# Side-chain changes in a minibinder against a plant O-methyltransferase domain

The target was an O-methyltransferase domain-containing protein from Pentapetalae: MSIWDYADQNPDFNDLFNKAMTSDSGMMNLVVKDCKPVFEGLDTLVDVGGGTGTCARTISEAFPHLKCTVLELPHVVANLQGSLNLNFVGGDMFQSIPSADAILLKLVLHALSDEECVNVLKKCREAISNKGKEGKVIIIDIVIDEKKDEHEITGTKLFFDMLMMVVVIGRERHEKEWEKLFLEAGFSHYKIKPLLGLRSLIEVYP

The starting design was an 80-residue minibinder: SGVYMRQKAKLESMRNNKEALRQLLGAVEKFLNGDEKMLEQVAHEVARHASGPEDAIQKMKDIRAASKFMKKEIEKLLAQ

Here is the predicted structure of the unmutated complex.
Amino acid sequence: MSIWDYADQNPDFNDLFNKAMTSDSGMMNLVVKDCKPVFEGLDTLVDVGGGTGTCARTISEAFPHLKCTVLELPHVVANLQGSLNLNFVGGDMFQSIPSADAILLKLVLHALSDEECVNVLKKCREAISNKGKEGKVIIIDIVIDEKKDEHEITGTKLFFDMLMMVVVIGRERHEKEWEKLFLEAGFSHYKIKPLLGLRSLIEVYP
Amino acid sequence: SGVYMRQKAKLESMRNNKEALRQLLGAVEKFLNGDEKMLEQVAHEVARHASGPEDAIQKMKDIRAASKFMKKEIEKLLAQ
Repeated sequence: MSIWDYADQNPDFNDLFNKAMTSDSGMMNLVVKDCKPVFEGLDTLVDVGGGTGTCARTISEAFPHLKCTVLELPHVVANLQGSLNLNFVGGDMFQSIPSADAILLKLVLHALSDEECVNVLKKCREAISNKGKEGKVIIIDIVIDEKKDEHEITGTKLFFDMLMMVVVIGRERHEKEWEKLFLEAGFSHYKIKPLLGLRSLIEVYP
Repeated sequence: SGVYMRQKAKLESMRNNKEALRQLLGAVEKFLNGDEKMLEQVAHEVARHASGPEDAIQKMKDIRAASKFMKKEIEKLLAQ
């Protein structure tokens, strides 16, 4: 009996979704552990589209010197409490992003068109372009690389690209598609670090 | 016509990359056969975008239907 047959017979399908929602916290715990150099040396970070701040809180606790700001829609963050190094700002990423040493885009760009991605990336570039200090954009998303990925992982990433058409009219992108977006938005170079699972961390530099 | 047309167009663009088509077919079949890890990964993506439980269930059904469509189209391309 397939899981689909089981779900049709069992109205407690919500257990699958509850388990799915806990997996995202695990990814960020690994990122702060295994990608410390990405965050070390930063004084400020803006988590664009950071929701209710679970990701930013994990980062702010791992790096107490790093001042983290979550940028989200005003109603999402209206009643959220921060900490000494975590605060919440209502706004619109397509209009303005607060100035910072780094901008985090975790699972944001895959839900946007290429045009919207370039627009947001240009806003990020403006936000990190201050005072001669080298800024960067940190992206956590799928990067499809058939040459480097194992067979099964490639298949899963290609399947997720097809799923994004169904779920939100988004897409998953190959490395050269990411590169095209970065160059169009005015960035000069980038580094990709594969994470456990399907996602990679990309650092993008002016 | 929108989603299936875009999926078909994307698959057609891969027609000369049989390795990628086989890799994709393997993932599609895992999902349709109820592989637990694949279902959890897909459910995570659905939950991030759903407005509530009914919408999440509908999105999972839509993905299942789209996956059946993709399987048929991939098999046609691989037979060519």

The site was mostly helical. It centred on a hydrophobic stretch of the target comprising Phe159, Phe160 and Met162 through Val167, with another nonpolar patch at Phe13, Leu16 and Phe17. The target's Glu152, Asp161 and Arg199 supplied charged partners.

All structures and binding outcomes below were computed, and none was measured experimentally. Each mutant was compared with the template, meaning the best design up to that point.

## 1. K30R

K30R appeared to have no effect on predicted binding. Lys30, in binder helix 2, had formed a salt bridge with target Glu152. Arginine instead lay against that glutamate and hydrogen-bonded to target Thr156, apparently an even exchange. The starting design remained the template.

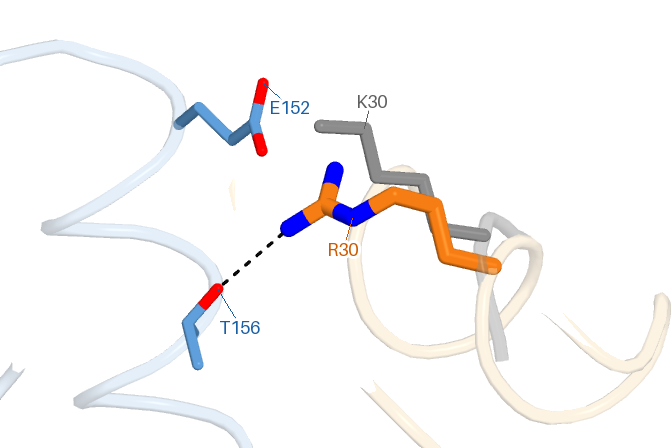
K30R is shown with the old side chain in gray, the new one in orange, and target Glu152 and Thr156 in blue. Throughout, dashed lines are the polar contacts of just the one model drawn; only those that persist from model to model count as bonds in the text.

## 2. M60I

M60I, when placed in the template, left predicted binding where it was. Met60, in binder helix 4, had no persistent partner, whereas isoleucine reached target Phe13 and Phe17. The added hydrophobic contact brought no evident benefit, and methionine was retained.

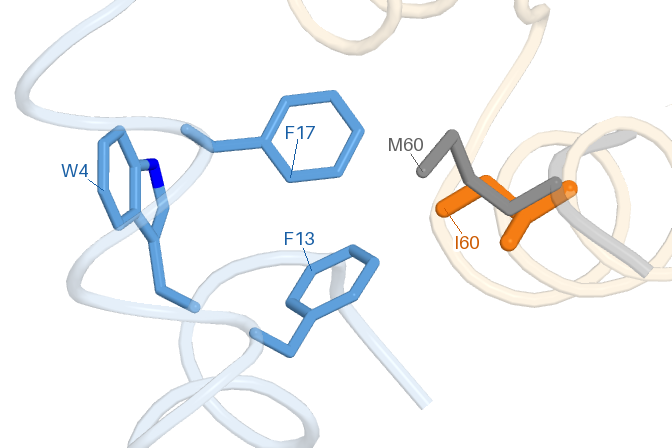
M60I is shown with target Trp4, Phe13 and Phe17.

## 3. R6T

The R6T mutant was predicted to bind about as well as the template. Arg6, in binder helix 1, had only grazed target Met165, while the shorter threonine settled against it. Neither length nor positive charge seemed important here, and the mutation was set aside.

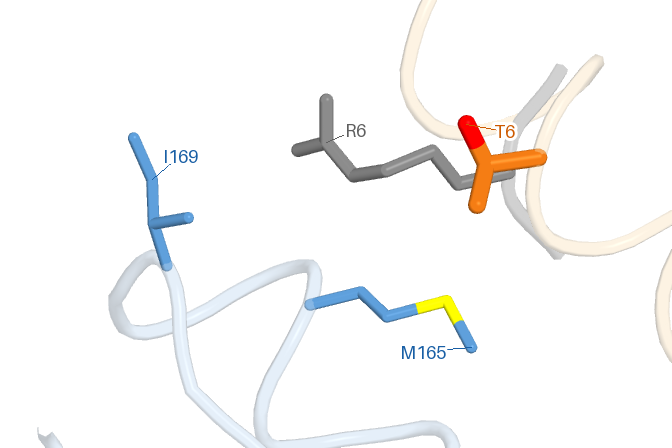
R6T is shown with target Met165 and Ile169.

## 4. M60L

Against the target, the M60L mutant performed on par with the template in the predictions. Like the binder's original methionine, leucine made no lasting contact. The position thus seemed indifferent among these similarly sized nonpolar residues, and Met60 stayed.

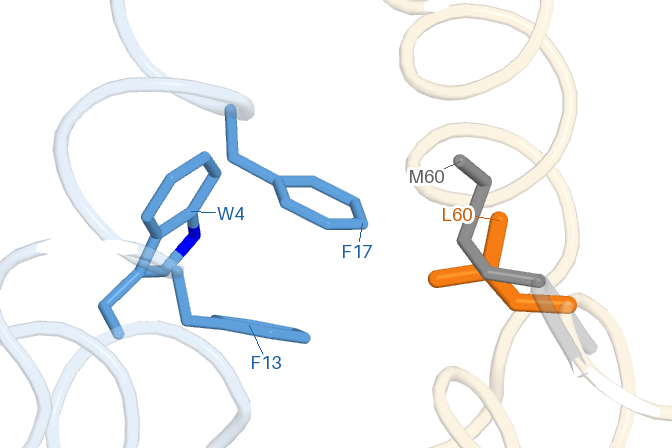
M60L is shown with target Trp4, Phe13 and Phe17.

## 5. V42F

V42F gave a binder predicted to be looser than the template. Val42, in binder helix 3, had rested on target Phe160 and Leu163. Phenylalanine kept both and added Phe159, while binder Ser67 and Met70 gained contacts with target Phe159 and Leu163, respectively. The ring may have crowded a space better fitted to valine, which was retained.

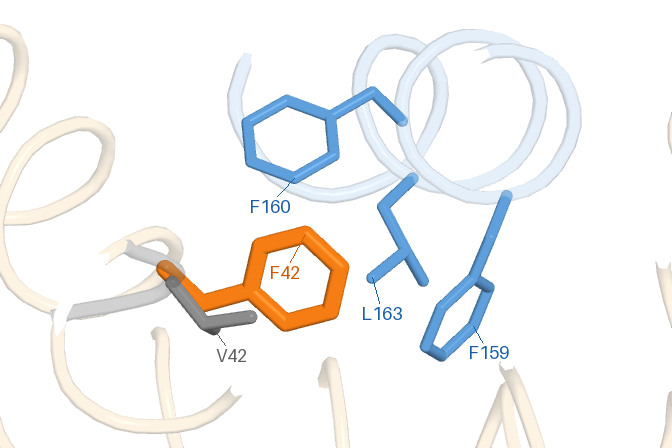
V42F is shown with target Phe159, Phe160 and Leu163.

## 6. E40K

The computed effect of E40K on binding was neutral. Glu40, in binder helix 3, had brushed target Leu16, Lys19 and Ala20, and lysine leaned on Leu16. Elsewhere, binder His44 gained a hydrogen bond to target Ser23 and binder Ile57 reached target Ile3, but binder Ala43 lost target Phe17. The charge reversal was tolerated but not adopted.

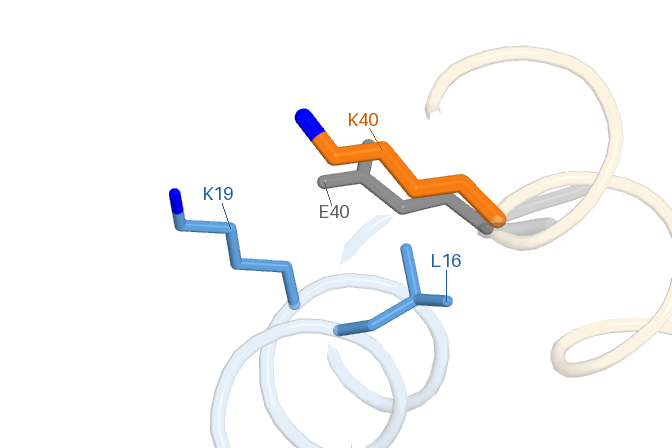
E40K is shown with target Leu16 and Lys19.

## 7. K30Q

K30Q appeared to make no difference to modelled binding. The salt bridge from binder Lys30 to target Glu152 became a hydrogen bond, suggesting that a neutral polar partner served this glutamate adequately. The template was unchanged.

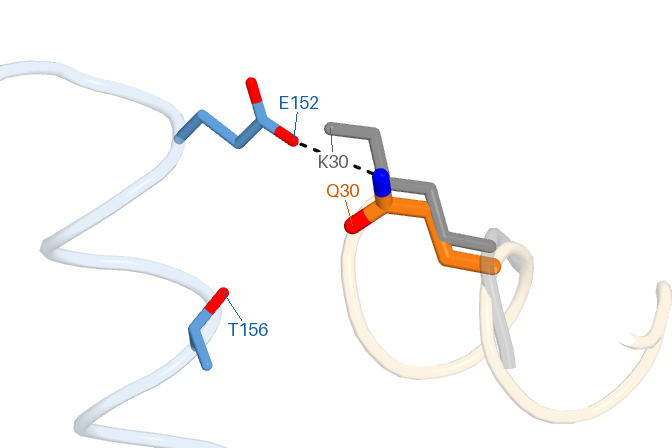
K30Q is shown with target Glu152 and Thr156.

## 8. R48Q

Introducing R48Q left predicted binding about level. Arg48, in binder helix 3, had lain against target Leu107 and hydrogen-bonded to its backbone and to target His110. Glutamine still touched Leu107 but lost those bonds. Binder His49 took up a hydrogen bond to His110, which may have compensated. The template kept arginine.

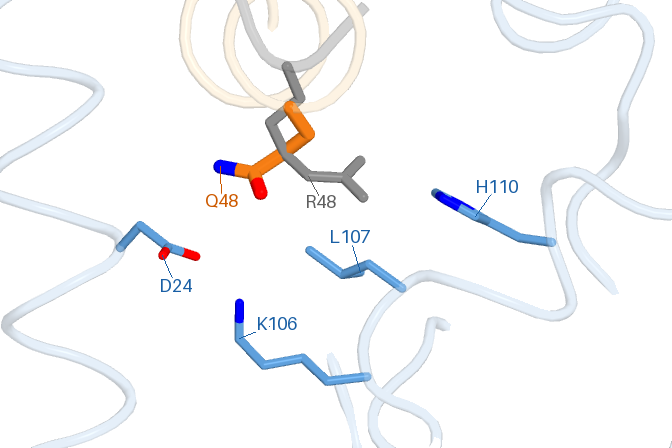
R48Q is shown with target Asp24, Lys106, Leu107 and His110.

## 9. A56Q

The A56Q mutant was predicted to bind the target better. Ala56, in binder helix 4, had contacted target Phe17, and glutamine kept the same partner. Elsewhere, binder Leu39 met target Leu16, and binder Lys61 formed a salt bridge with target Asp8.

The longer side chain may have covered more of the aromatic ring, or adjusted how the binder sat against the target's N-terminal region. The contacts did not distinguish these explanations. This mutant became the template.

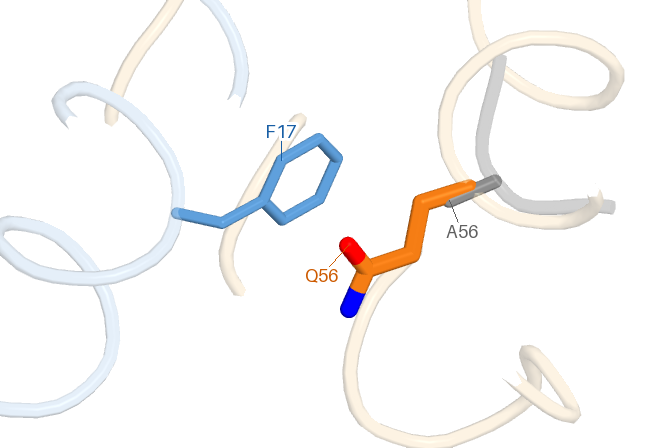
A56Q is shown with target Phe17.

## 10. E45L

In the predictions, the E45L mutant performed better than the template. Glu45, in binder helix 3, had formed a salt bridge with target Arg199 while lying against the nonpolar Phe160 and Met164. Leucine gave up the bridge, kept those neighbours and extended to target Leu163 and Val167. Removing water from a carboxylate is costly, so a hydrocarbon side chain probably suited this environment better.

Surrounding contacts also shifted. Binder His44 and His49 gained hydrogen bonds to target Arg199 and His110, respectively, and binder Gln41 reached target Leu198. Hydrogen bonds were lost between binder Arg48 and target His110, and between the binder's Phe31 backbone and target Trp4. E45L was carried forward alongside A56Q.

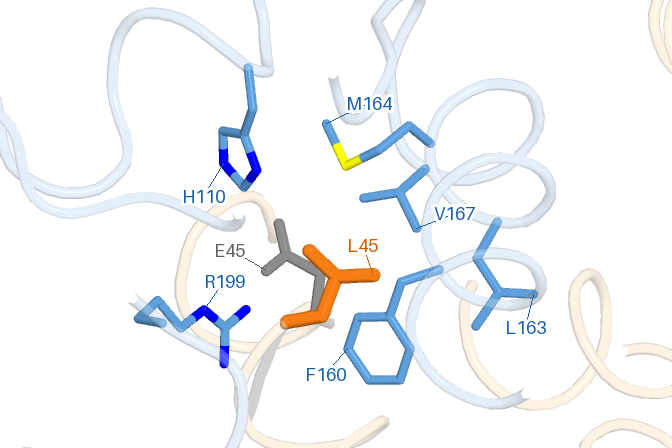
E45L is shown with target His110, Phe160, Leu163, Met164, Val167 and Arg199.

## 11. D62S

D62S gave a binder expected to be on par with the template. At this position in binder helix 4, aspartate and serine both merely skimmed target Val166, so there was probably little to gain or lose. Asp62 was retained.

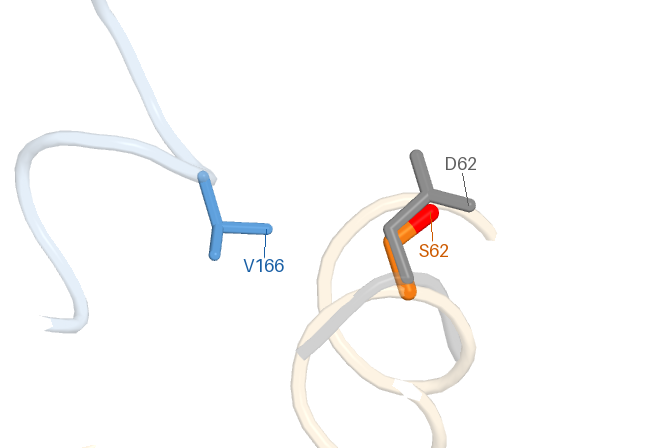
D62S is shown with target Val166.

## 12. R48H

The predicted effect of R48H on binding was neutral. Histidine preserved both the binder's contact with target Leu107 and the hydrogen bond to its backbone. As with glutamine earlier, arginine's full reach seemed dispensable. The template did not change.

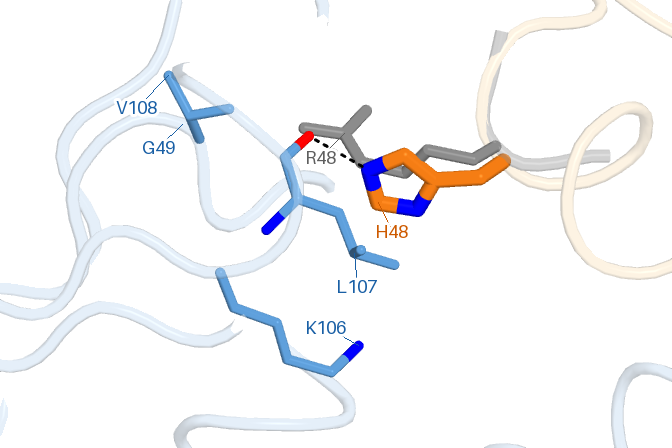
R48H is shown with target Gly49, Lys106, Leu107 and Val108.

## 13. V42Y

V42Y appeared to impair predicted binding severely. Like phenylalanine, tyrosine added target Phe159 to valine's partners, Phe160 and Leu163. The binder gained contacts with target Trp4 and the Lys106 backbone, but its Val3, Met38 and His44 lost their respective interactions with target Met165, Phe159 and Arg199.

Both aromatic replacements had now fared poorly, suggesting limited room. Burial of the tyrosine hydroxyl may have added a penalty, although the two mutants came from different templates. Val42 was kept.

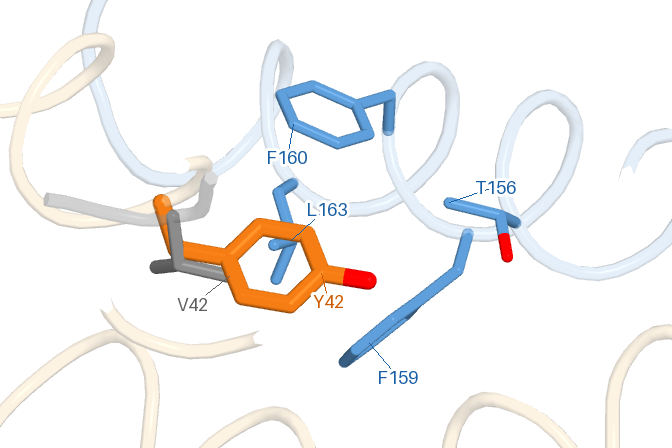
V42Y is shown with target Thr156, Phe159, Phe160 and Leu163.

## 14. A27L

A27L, when placed in the template, shifted predicted binding sharply for the worse. Ala27, in binder helix 2, had sat against target Gly155 and Phe159. Leucine also reached Thr156, but binder Gln23, Leu24 and Met38 lost contact with target Thr154, Met162 and Thr156, respectively.

Glycine lets a neighbouring helix approach closely, and leucine probably wedged the surfaces apart. New hydrogen bonds from binder Arg48 and Lys59 to the target backbone did not make up the loss, and alanine stayed.

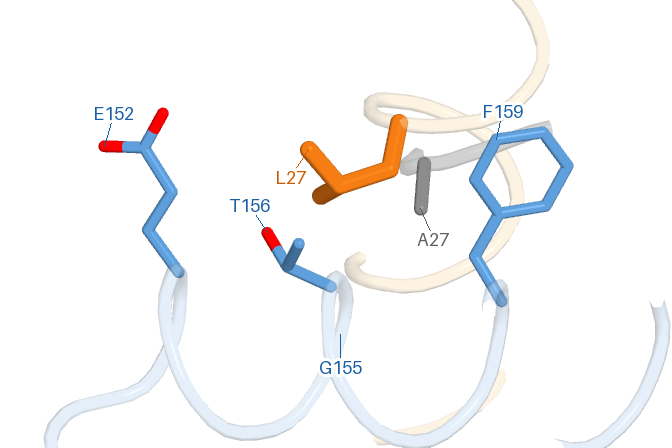
A27L is shown with target Glu152, Gly155, Thr156 and Phe159.

## 15. E40W

The E40W mutant was predicted to bind worse. In this template, binder Glu40 lay against target Lys19, whereas tryptophan contacted Ser23. Binder Ile57 reached target Asp12, but binder His44 lost its hydrogen bond to target Arg199. Binder Arg48 also lost its bond to the target's Leu107 backbone and approached the like-charged Lys106. Since lysine had been tolerated at position 40, the bulky ring was a likelier cause than the loss of negative charge. The mutation was discarded.

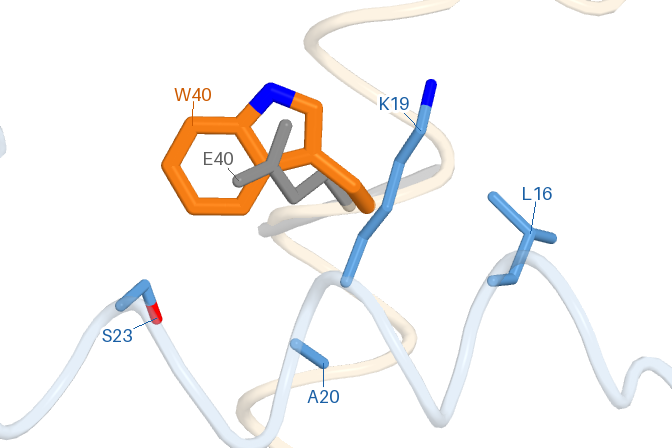
E40W is shown with target Leu16, Lys19, Ala20 and Ser23.

## 16. K30R

With A56Q and E45L now present, the K30R mutant was computed to perform on par with the template. Arginine again replaced the salt bridge to target Glu152 with close contact and a hydrogen bond to Thr156, this time also bonding to the Glu152 backbone. The exchange still seemed even, and the binder kept Lys30.

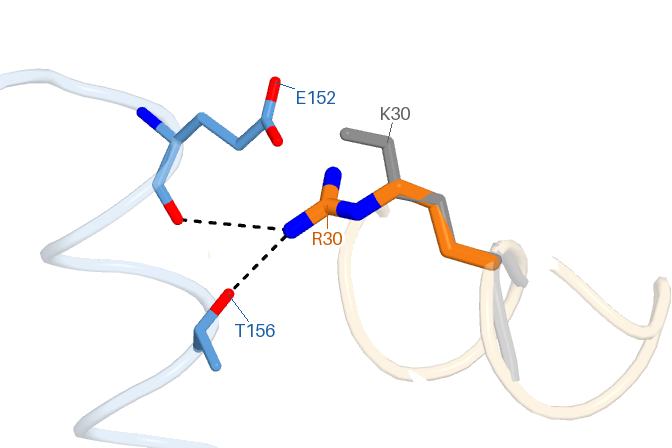
K30R is shown with target Glu152 and Thr156.

## 17. R64L

R64L gave a binder predicted to be about as tight as the template. Arg64, in binder helix 4, had rested against target Trp4. Leucine touched both Trp4 and Ile3, while binder Met60 lost its contact with Trp4. These changes may have cancelled, and the mutation was not adopted.

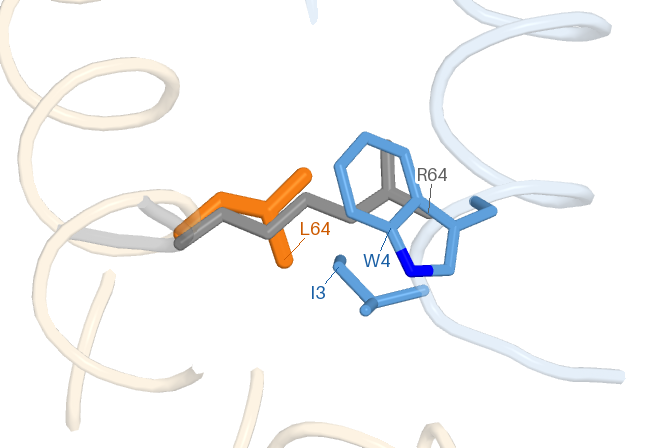
R64L is shown with target Ile3 and Trp4.

## The final design and the target's preferences

The best design carried A56Q and E45L: SGVYMRQKAKLESMRNNKEALRQLLGAVEKFLNGDEKMLEQVAHLVARHASGPEDQIQKMKDIRAASKFMKKEIEKLLAQ

It was predicted to bind far better than the starting design, and its interface was modelled with confidence.

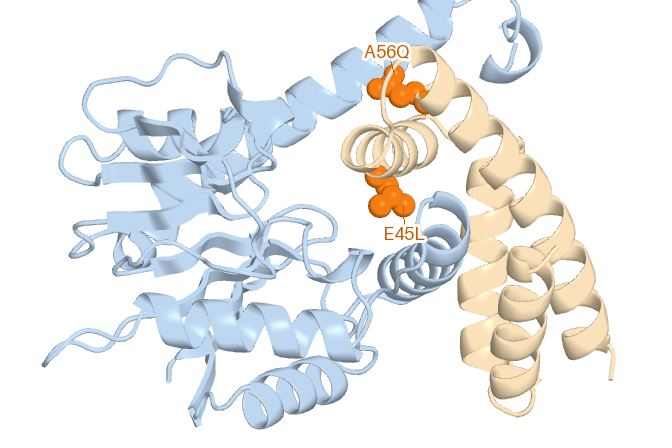
The final complex is shown with the target in pale blue, the binder in pale orange, and the A56Q and E45L side chains as orange spheres.

The predictions favored a nonpolar face against the target's Phe159 to Val167 stretch, with leucine preferred to glutamate at binder position 45. Binder Leu24, Val28, Phe31, Met38, Ile63 and Met70 also lined this face, and binder Gln7, Lys10 and His44 made polar links to the target, although none of these was varied. Against target Phe17, glutamine was preferred to alanine at binder position 56.

Other binder positions were more permissive. Position 30 accepted lysine, arginine or glutamine, and position 48 accepted arginine, glutamine or histidine, all able to donate hydrogen bonds. The replacements tried at positions 6, 60, 62 and 64 made little difference.

Where the helices met closely, the predictions favored small side chains: alanine at binder position 27, opposite target Gly155, and valine at 42, against target Phe160 and Leu163. The changes to avoid were leucine at 27, an aromatic ring at 42 and tryptophan at 40, each of which made new contacts yet weakened predicted binding.